# Fitting a nanobody to a nuclear transport factor 2 family protein

Methionine, isoleucine and phenylalanine offer a binder greasy surface to cover, but few hydrogen bonds to fix its position. This site, on a nuclear transport factor 2 family protein from Deinococci, mixes such side chains with glycines and a polar rim. The problem is to cover the nonpolar parts closely while satisfying the polar groups beside them.

Target sequence: MTNFEIIQAIYQRFGQGDIPGVIALLDPNIDWVWYGPEAIPWAGMHKGTDAMMKFFMAIGQNVSVEAYEPREFLPGENGIVTVLGWQRVRVNATGKAWETNWAHIWTIKNGLITRAREYYDTVPVLEAFQG

Starting nanobody: EVQLQASGGGLVQAGGSLRLSCAASGSTISSLVVAWYRQSPGKERELVAKSFGTYKDAADSVKGRFTISNDAAKNTVDLQMNSLKPEDTAVYYCNAITLPDFFFGKGGNDVWGQGTQVTVSS

Backbone model:
Amino acid sequence: MTNFEIIQAIYQRFGQGDIPGVIALLDPNIDWVWYGPEAIPWAGMHKGTDAMMKFFMAIGQNVSVEAYEPREFLPGENGIVTVLGWQRVRVNATGKAWETNWAHIWTIKNGLITRAREYYDTVPVLEAFQG
Amino acid sequence: EVQLQASGGGLVQAGGSLRLSCAASGSTISSLVVAWYRQSPGKERELVAKSFGTYKDAADSVKGRFTISNDAAKNTVDLQMNSLKPEDTAVYYCNAITLPDFFFGKGGNDVWGQGTQVTVSS
Repeated sequence: MTNFEIIQAIYQRFGQGDIPGVIALLDPNIDWVWYGPEAIPWAGMHKGTDAMMKFFMAIGQNVSVEAYEPREFLPGENGIVTVLGWQRVRVNATGKAWETNWAHIWTIKNGLITRAREYYDTVPVLEAFQG
Repeated sequence: EVQLQASGGGLVQAGGSLRLSCAASGSTISSLVVAWYRQSPGKERELVAKSFGTYKDAADSVKGRFTISNDAAKNTVDLQMNSLKPEDTAVYYCNAITLPDFFFGKGGNDVWGQGTQVTVSS
């Protein structure tokens, strides 16, 4: 698979709930960061595929994804792919939803994703958790 | 359609061990989030342990004594219960939800197995 195809696949597999298939695209030492405050259950640094299972568990336990739209795929140099997108997500405990545009920056080496950085406007996310 | 069957309950003396099994049909266990719950008379059902692929966790009250594991050959999610105490006496239930419903569902799509009684005598 090309780097572009790998990034298309991770979004397709996540959108199908295929978490084993998502993990299979990751380097065993994956360096994944979701930038946001600790009040967001899955925010912060996640290193290695075991940490990624905890990351996905925290998401599934706390929220329901109502819409998830990768919109612009921007391949760059040095194994970097930037994706701009949008989502609507509902917090299970409060019933409140947020909608946000996002940016994901992926680094691929030797056919595996080695680094991920997720950027969001976290104010609406925090407000949805607070009720 | 996913269906669950819990088994392995029984009467055991304090300090003893039991192994519960949650057998799934209609799906492989790798495609499910599976949890064990328990309920004592007059109390609310409480989470005991969860399994989600390689993610395994147990509630603080049983951590170190109970271990959740997958058995791919039998398509079961098992709960090994060691160092049992009278306060572990309860009906044990397994619960599952498919991965698509876990992330994208609107709620209410989880399934429950029949309960299996565990009784720990002093």

Every structure and binding effect described here is computed, with no measurement behind it. Numbering runs sequentially along each chain, without an antibody scheme. Each mutant is built on and compared with the current lead, initially the starting nanobody.

## The helical face and neighbouring strand

What does G53T/L99Y/G105Y do? The binder's Gly53 grazes target Met53, Leu99 skims target Gly17, Ile19 and Pro20, and Gly105 makes a backbone hydrogen bond to target Ser64.

Prediction: The modelled interaction gets much weaker. Thr53 packs on Ile19 and Pro20, Tyr99 lies against Ile19, and Tyr105 keeps the bond. The pose shifts, suggesting that the added bulk does not fit the original arrangement.

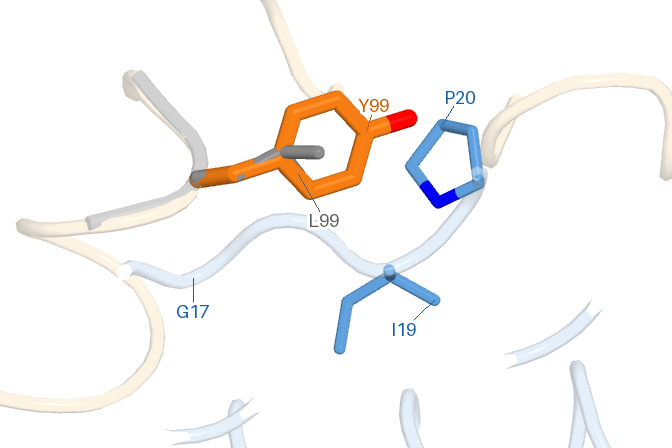
L99Y near target Gly17, Ile19 and Pro20, with the old side chain gray, the new one orange and target residues blue. Each close-up shows one of several predicted models, with close polar atoms joined by dashes; some don't hold up in repeat predictions, and the text doesn't count them.

How does F52T/L99T fare? The binder's Phe52 rests on target Ile19, Met53, Phe56 and Met57, while Leu99 makes only glancing contact.

Prediction: The modelled interaction weakens sharply, and no reliable pose emerges. Small, polar threonine probably covers the greasy patch poorly.

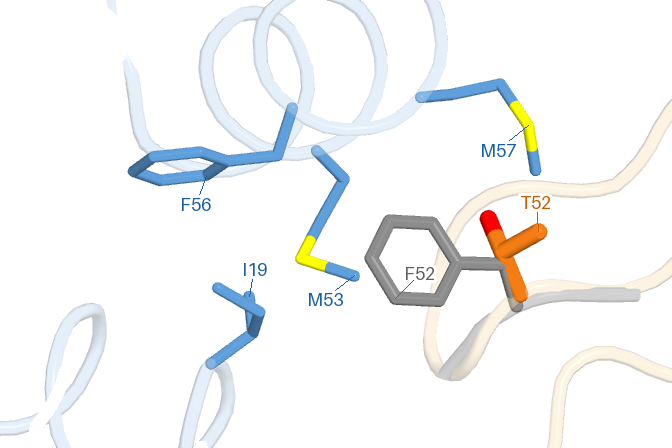
F52T, laid onto the earlier pose, with target Ile19, Met53, Phe56 and Met57.

What about F103Y/F104L in CDR3? Phe103 sits among target Phe14, Ile19, Phe56, Ile59 and Gly60, with a backbone-to-backbone hydrogen bond to Val65. Phe104 covers target Phe14, Gly15 and Val65.

Prediction: A much weaker modelled interaction results, with no dependable placement. Burying a hydroxyl may be costly, as may losing the neighbouring flat ring.

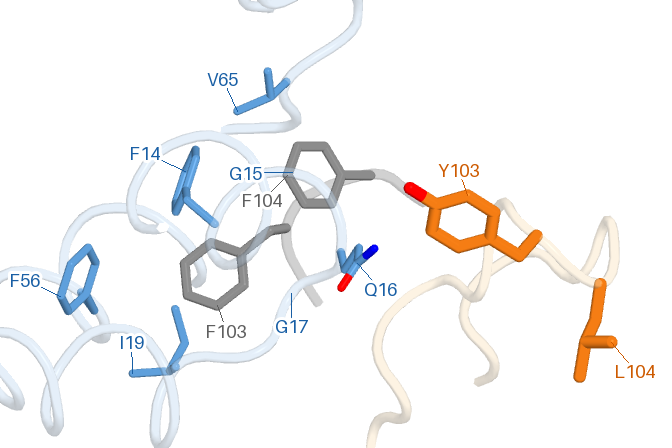
F103Y/F104L, overlaid on the earlier pose, with target Phe14, Gly15, Ile19, Phe56 and Val65.

What follows from F52Y/Y55I/F104W? Besides the two phenylalanines already described, this changes the binder's Tyr55, which lies on target Lys54 and Met57.

Prediction: The modelled interaction is far weaker and the pose uncertain. All three side chains stay largely hydrophobic, so shape may matter as much as greasiness.

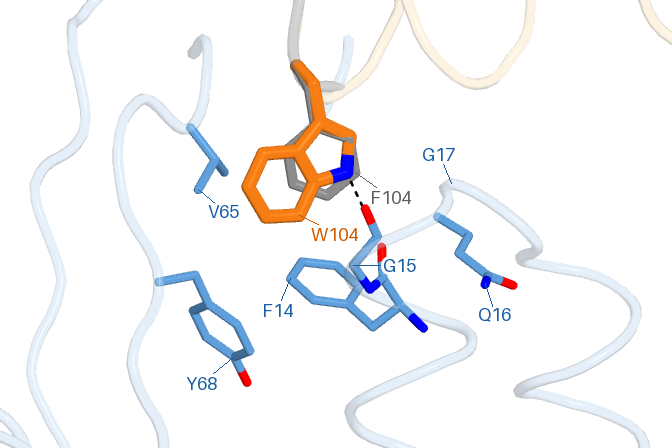
F104W with target Phe14, Gly15, Val65 and Tyr68.

## Around target Met57 and Gln61

What happens with F102Y/G105R? The binder's Phe102 covers target Met57, Gly60 and Gln61, and Gly105 bonds to target Ser64.

Prediction: The modelled interaction becomes much weaker. Tyr102 keeps the packing and hydrogen-bonds to the backbone of Met57 and Gln61. Arg105 bonds to the Gly60 backbone and only packs on Ser64. The new bonds may not repay the cost of stripping water from these groups.

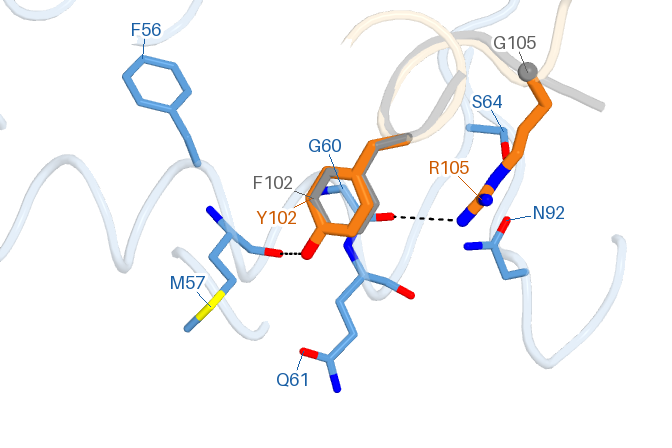
F102Y/G105R with target Met57, Gly60, Gln61 and Ser64.

Where does K50Y/P100L lead? The binder's Lys50 packs on target Met57 and hydrogen-bonds to Gln61, while Pro100 brushes target Gln16 and Gly17.

Prediction: There is a large weakening of the modelled interaction. Leu100 packs on Gln16, and Tyr50 retains Met57 but lacks the Gln61 bond, a plausible source of the loss.

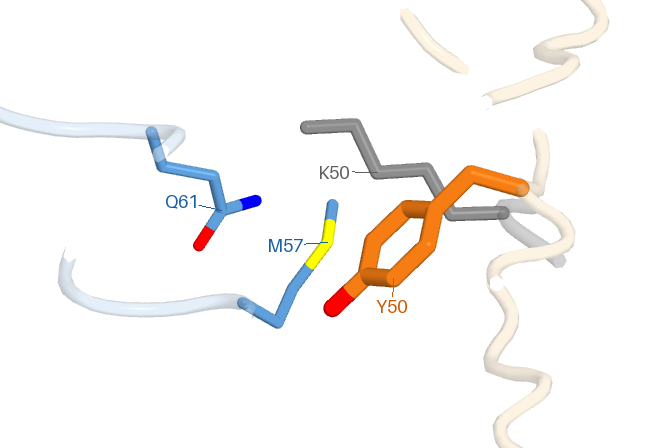
K50Y beside target Met57 and Gln61.

What is the effect of F52M/P100R? Here binder Phe52 on the greasy helical patch changes together with the lightly engaged Pro100.

Prediction: The modelled interaction gets stronger, and this mutant becomes the current lead. Met52 keeps target Met53, Phe56 and Met57, though not Ile19, and Arg100 hydrogen-bonds to the backbone of target Gly15. A flexible nonpolar chain may settle well here, but either substitution could supply the gain.

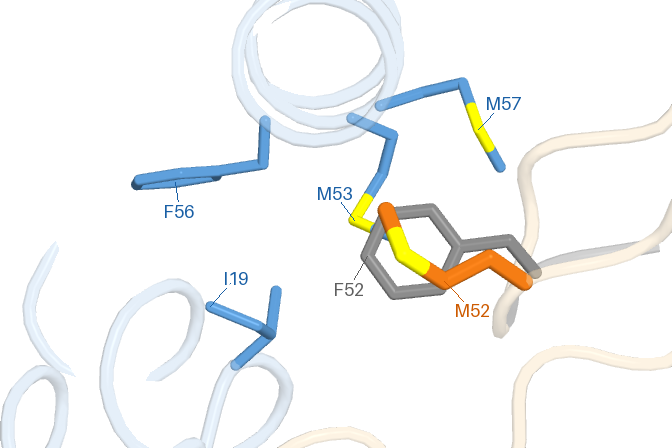
F52M with target Ile19, Met53, Phe56 and Met57.

## The aromatic contacts of CDR2 and CDR3

How does D57E/F103L compare? The binder's Asp57 has no lasting contact, whereas Phe103 reaches in among target Phe14, Ile19, Phe56, Ile59 and Gly60.

Prediction: The modelled interaction weakens. Glu57 just reaches target Gln61. Leu103 keeps the backbone bond to Val65 but packs only on Ile19, so it probably underfills the ring's space.

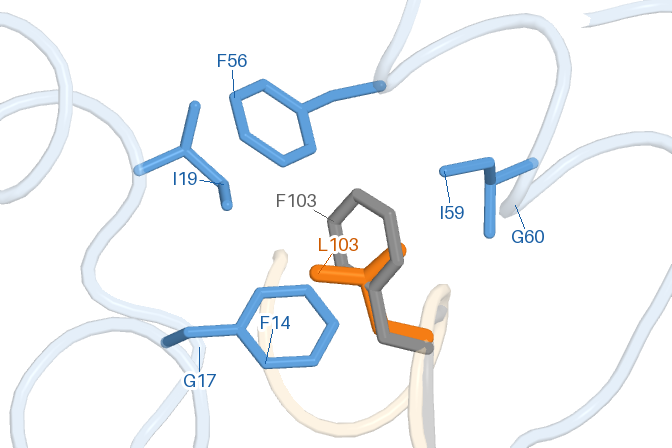
F103L with target Phe14, Ile19, Phe56, Ile59 and Gly60.

What comes of Y55V/L99K/G105L? In the current lead, Tyr55 spans target Met53, Lys54 and Met57, Leu99 packs on target Ile19, and Gly105 bonds to target Ser64.

Prediction: The modelled interaction is much weaker, with no trustworthy pose. Lost ring coverage, a charge beside Ile19 and crowding near Ser64 are all possible causes.

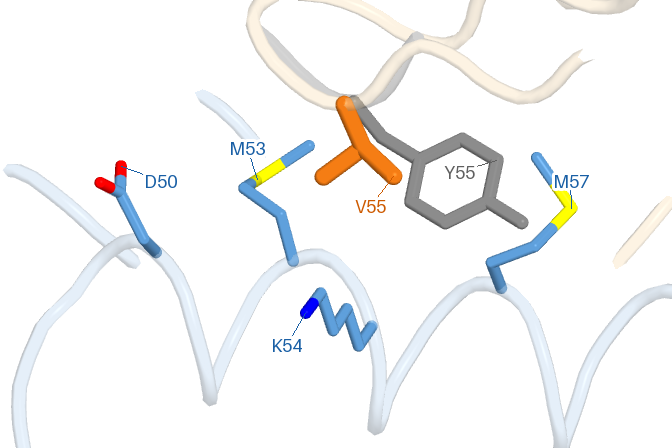
Y55V, placed on the earlier pose, with target Asp50, Met53, Lys54 and Met57.

And F102M/F104V? These binder rings cover target Met57, Gly60 and Gln61 on one side, and Phe14, Gly15 and Val65 on the other.

Prediction: The nanobody finds no convincing position, and the modelled interaction weakens greatly. Flat rings can lie close over glycines, a fit that methionine and valine may not reproduce.

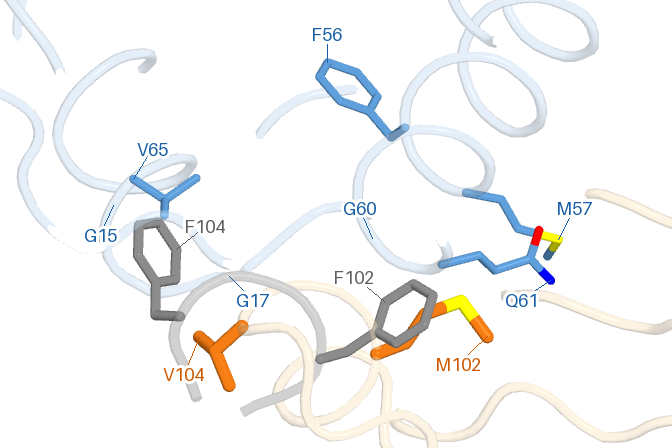
F102M/F104V with target Gly15, Met57, Gly60, Gln61 and Val65.

What does Y55W/L99I bring? Binder Tyr55 lies along the helix bearing target Lys54, and Leu99 touches target Ile19.

Prediction: The modelled interaction ends up far weaker. Trp55 keeps the packing and adds a hydrogen bond to target Asp50, while Ile99 meets Gly17 instead of Ile19. Binder Met52 trades target Phe56 for Ile19, so disturbed packing nearby may outweigh the new bond.

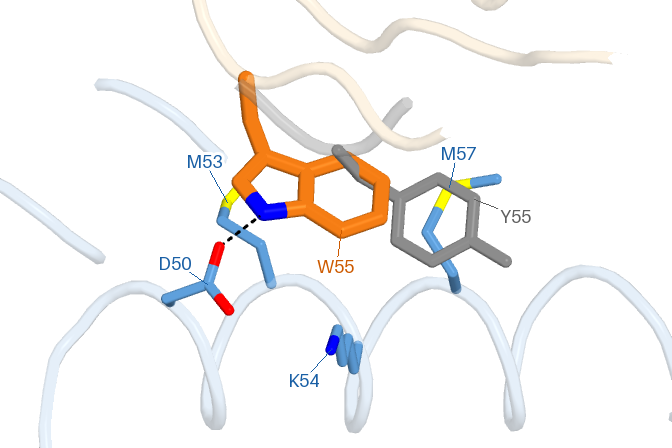
Y55W with target Asp50, Met53, Lys54 and Met57.

How does A58Y/R100G/F103L perform? Binder Ala58 makes no regular contact, Arg100 bonds to the backbone of target Gly15, and Phe103 occupies the hollow by target Phe14 and Phe56.

Prediction: The modelled interaction gets much weaker, leaving the pose unresolved. Glycine removes a side-chain bond and may loosen CDR3, perhaps compounding the loss of the ring.

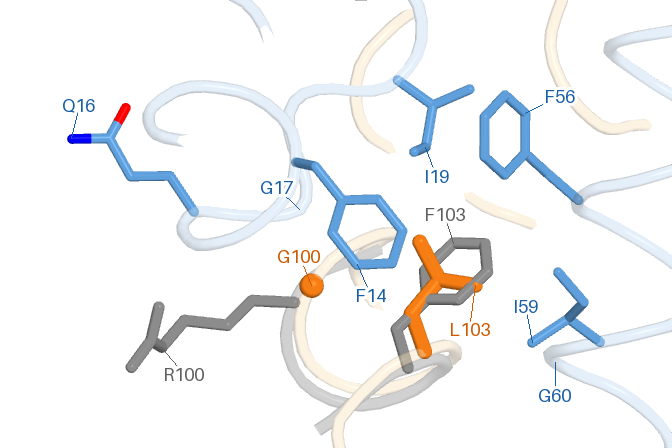
F103L and R100G with target Phe14, Gln16, Ile19, Phe56 and Ile59.

What about Y55W/L99M/G105T? Binder Tyr55, Leu99 and Gly105 meet the target around Lys54, Ile19 and Ser64, respectively.

Prediction: The result is a weaker modelled interaction. Trp55 keeps its helix contacts and Met99 covers Ile19 and Pro20, but Thr105 hardly reaches Ser64. Binder Lys50 leaves target Met57, and binder Lys106 approaches target Arg90. The missing Ser64 bond and these like charges may both contribute.

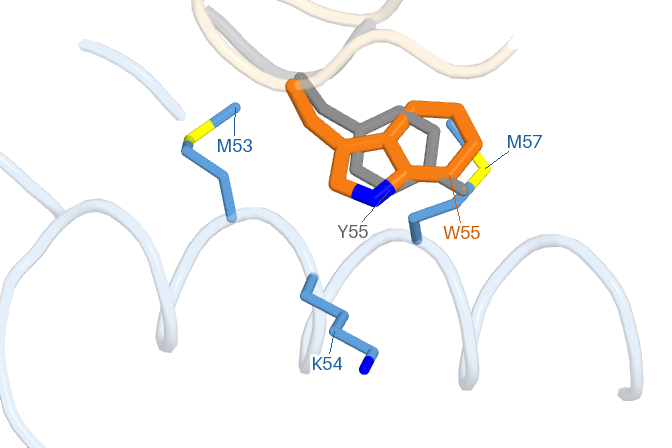
Y55W with target Met53, Lys54 and Met57.

## The patch around target Pro20

What happens with S31M/G53L/G107R? Binder Ser31 in CDR1 and Gly107 in CDR3 have no steady partners, and Gly53 only grazes target Met53.

Prediction: The modelled interaction strengthens, making this the current lead. Met31 packs on target Pro20, Leu53 on target Ile19, Pro20 and Met53, and Arg107 on target Asn92. Gly105 loses its Ser64 bond, but the added coverage probably compensates.

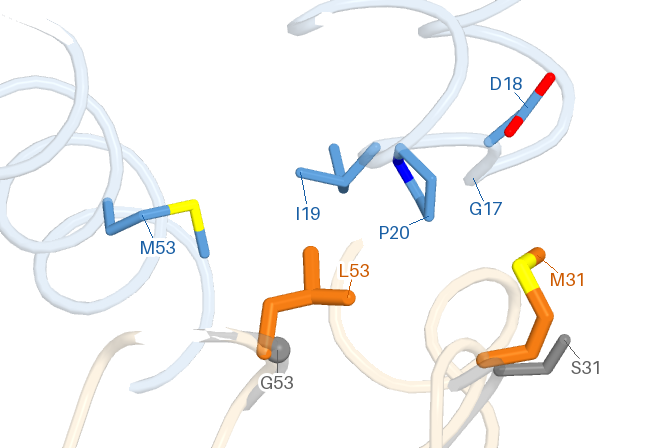
G53L and S31M with target Asp18, Ile19, Pro20 and Met53.

How does L53Y/R100L fare? Binder Leu53 covers target Ile19, Pro20 and Met53, while Arg100 now simply packs on target Gln16.

Prediction: A stronger modelled interaction makes this mutant the current lead. Tyr53 covers target Pro20 and Met53 and reaches Ile23 in place of Ile19. Leu100 keeps Gln16. The ring may suit the proline surface, though its effect cannot be separated from the leucine's.

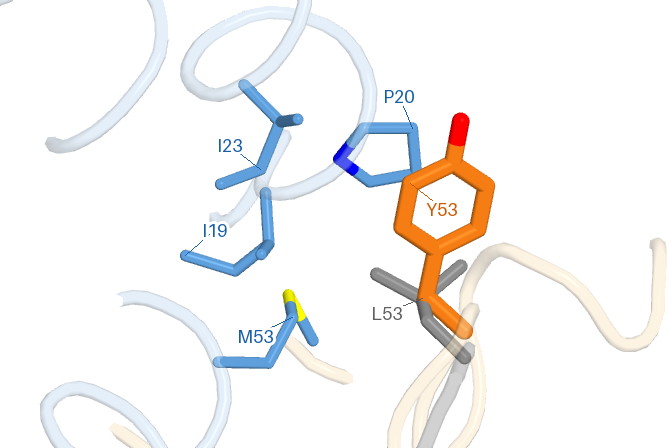
L53Y with target Ile19, Pro20, Ile23 and Met53.

What does K50Y/M52Y/Y53I do in CDR2? Lys50 meets target Met57 and Gln61, Met52 lies on target Met53, Phe56 and Met57, and Tyr53 covers target Pro20, Ile23 and Met53.

Prediction: The modelled interaction weakens markedly. Tyr50 lacks the Gln61 bond, Tyr52 bonds to the target Met53 backbone but leaves Phe56, and Ile53 exchanges Ile23 for Ile19. Binder Tyr55 also loses target Met53 and Met57, suggesting that the new rings crowd the loop.

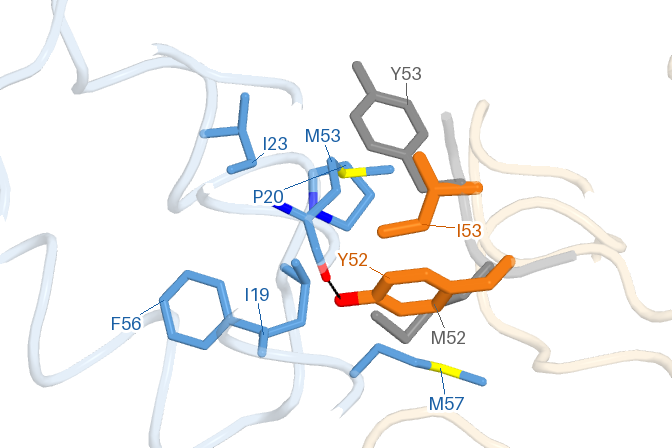
M52Y/Y53I with target Ile19, Pro20, Ile23, Met53, Phe56 and Met57.

## What this target wants

The best design carries S31M/F52M/G53Y/P100L/G107R. Its modelled interaction is far stronger than the starting one, and its predicted pose is confident, with the Gly105 bond to target Ser64 present again.

Final nanobody: EVQLQASGGGLVQAGGSLRLSCAASGSTISMLVVAWYRQSPGKERELVAKSMYTYKDAADSVKGRFTISNDAAKNTVDLQMNSLKPEDTAVYYCNAITLLDFFFGKRGNDVWGQGTQVTVSS

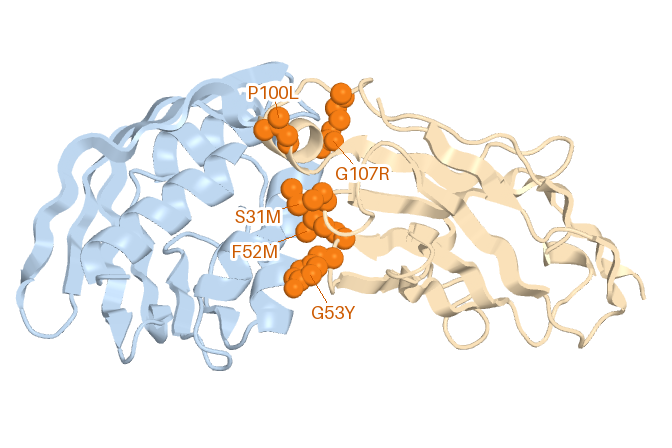
The final complex, with the target pale blue, the binder pale orange and side chains that differ from the start as orange spheres.

The predictions favor keeping binder Phe102, Phe103 and Phe104, with Phe103 filling the hollow by target Phe14 and Phe56 and pairing its backbone with Val65. They also favor Lys50 for its bond to target Gln61, Tyr55 along the helix, Leu99 by target Ile19 and small Gly105 beside target Ser64.

Predicted gains come with flexible, nonpolar Met52 against target Phe56, Met31 and Tyr53 over target Pro20, Leu100 on target Gln16, and Arg107 on target Asn92. All substitutions were tested in groups, so individual roles remain inferences.

The predictions argue against resizing the CDR3 rings, putting threonine or tyrosine at binder position 52, and adding hydrogen bonds at the expense of close nonpolar packing.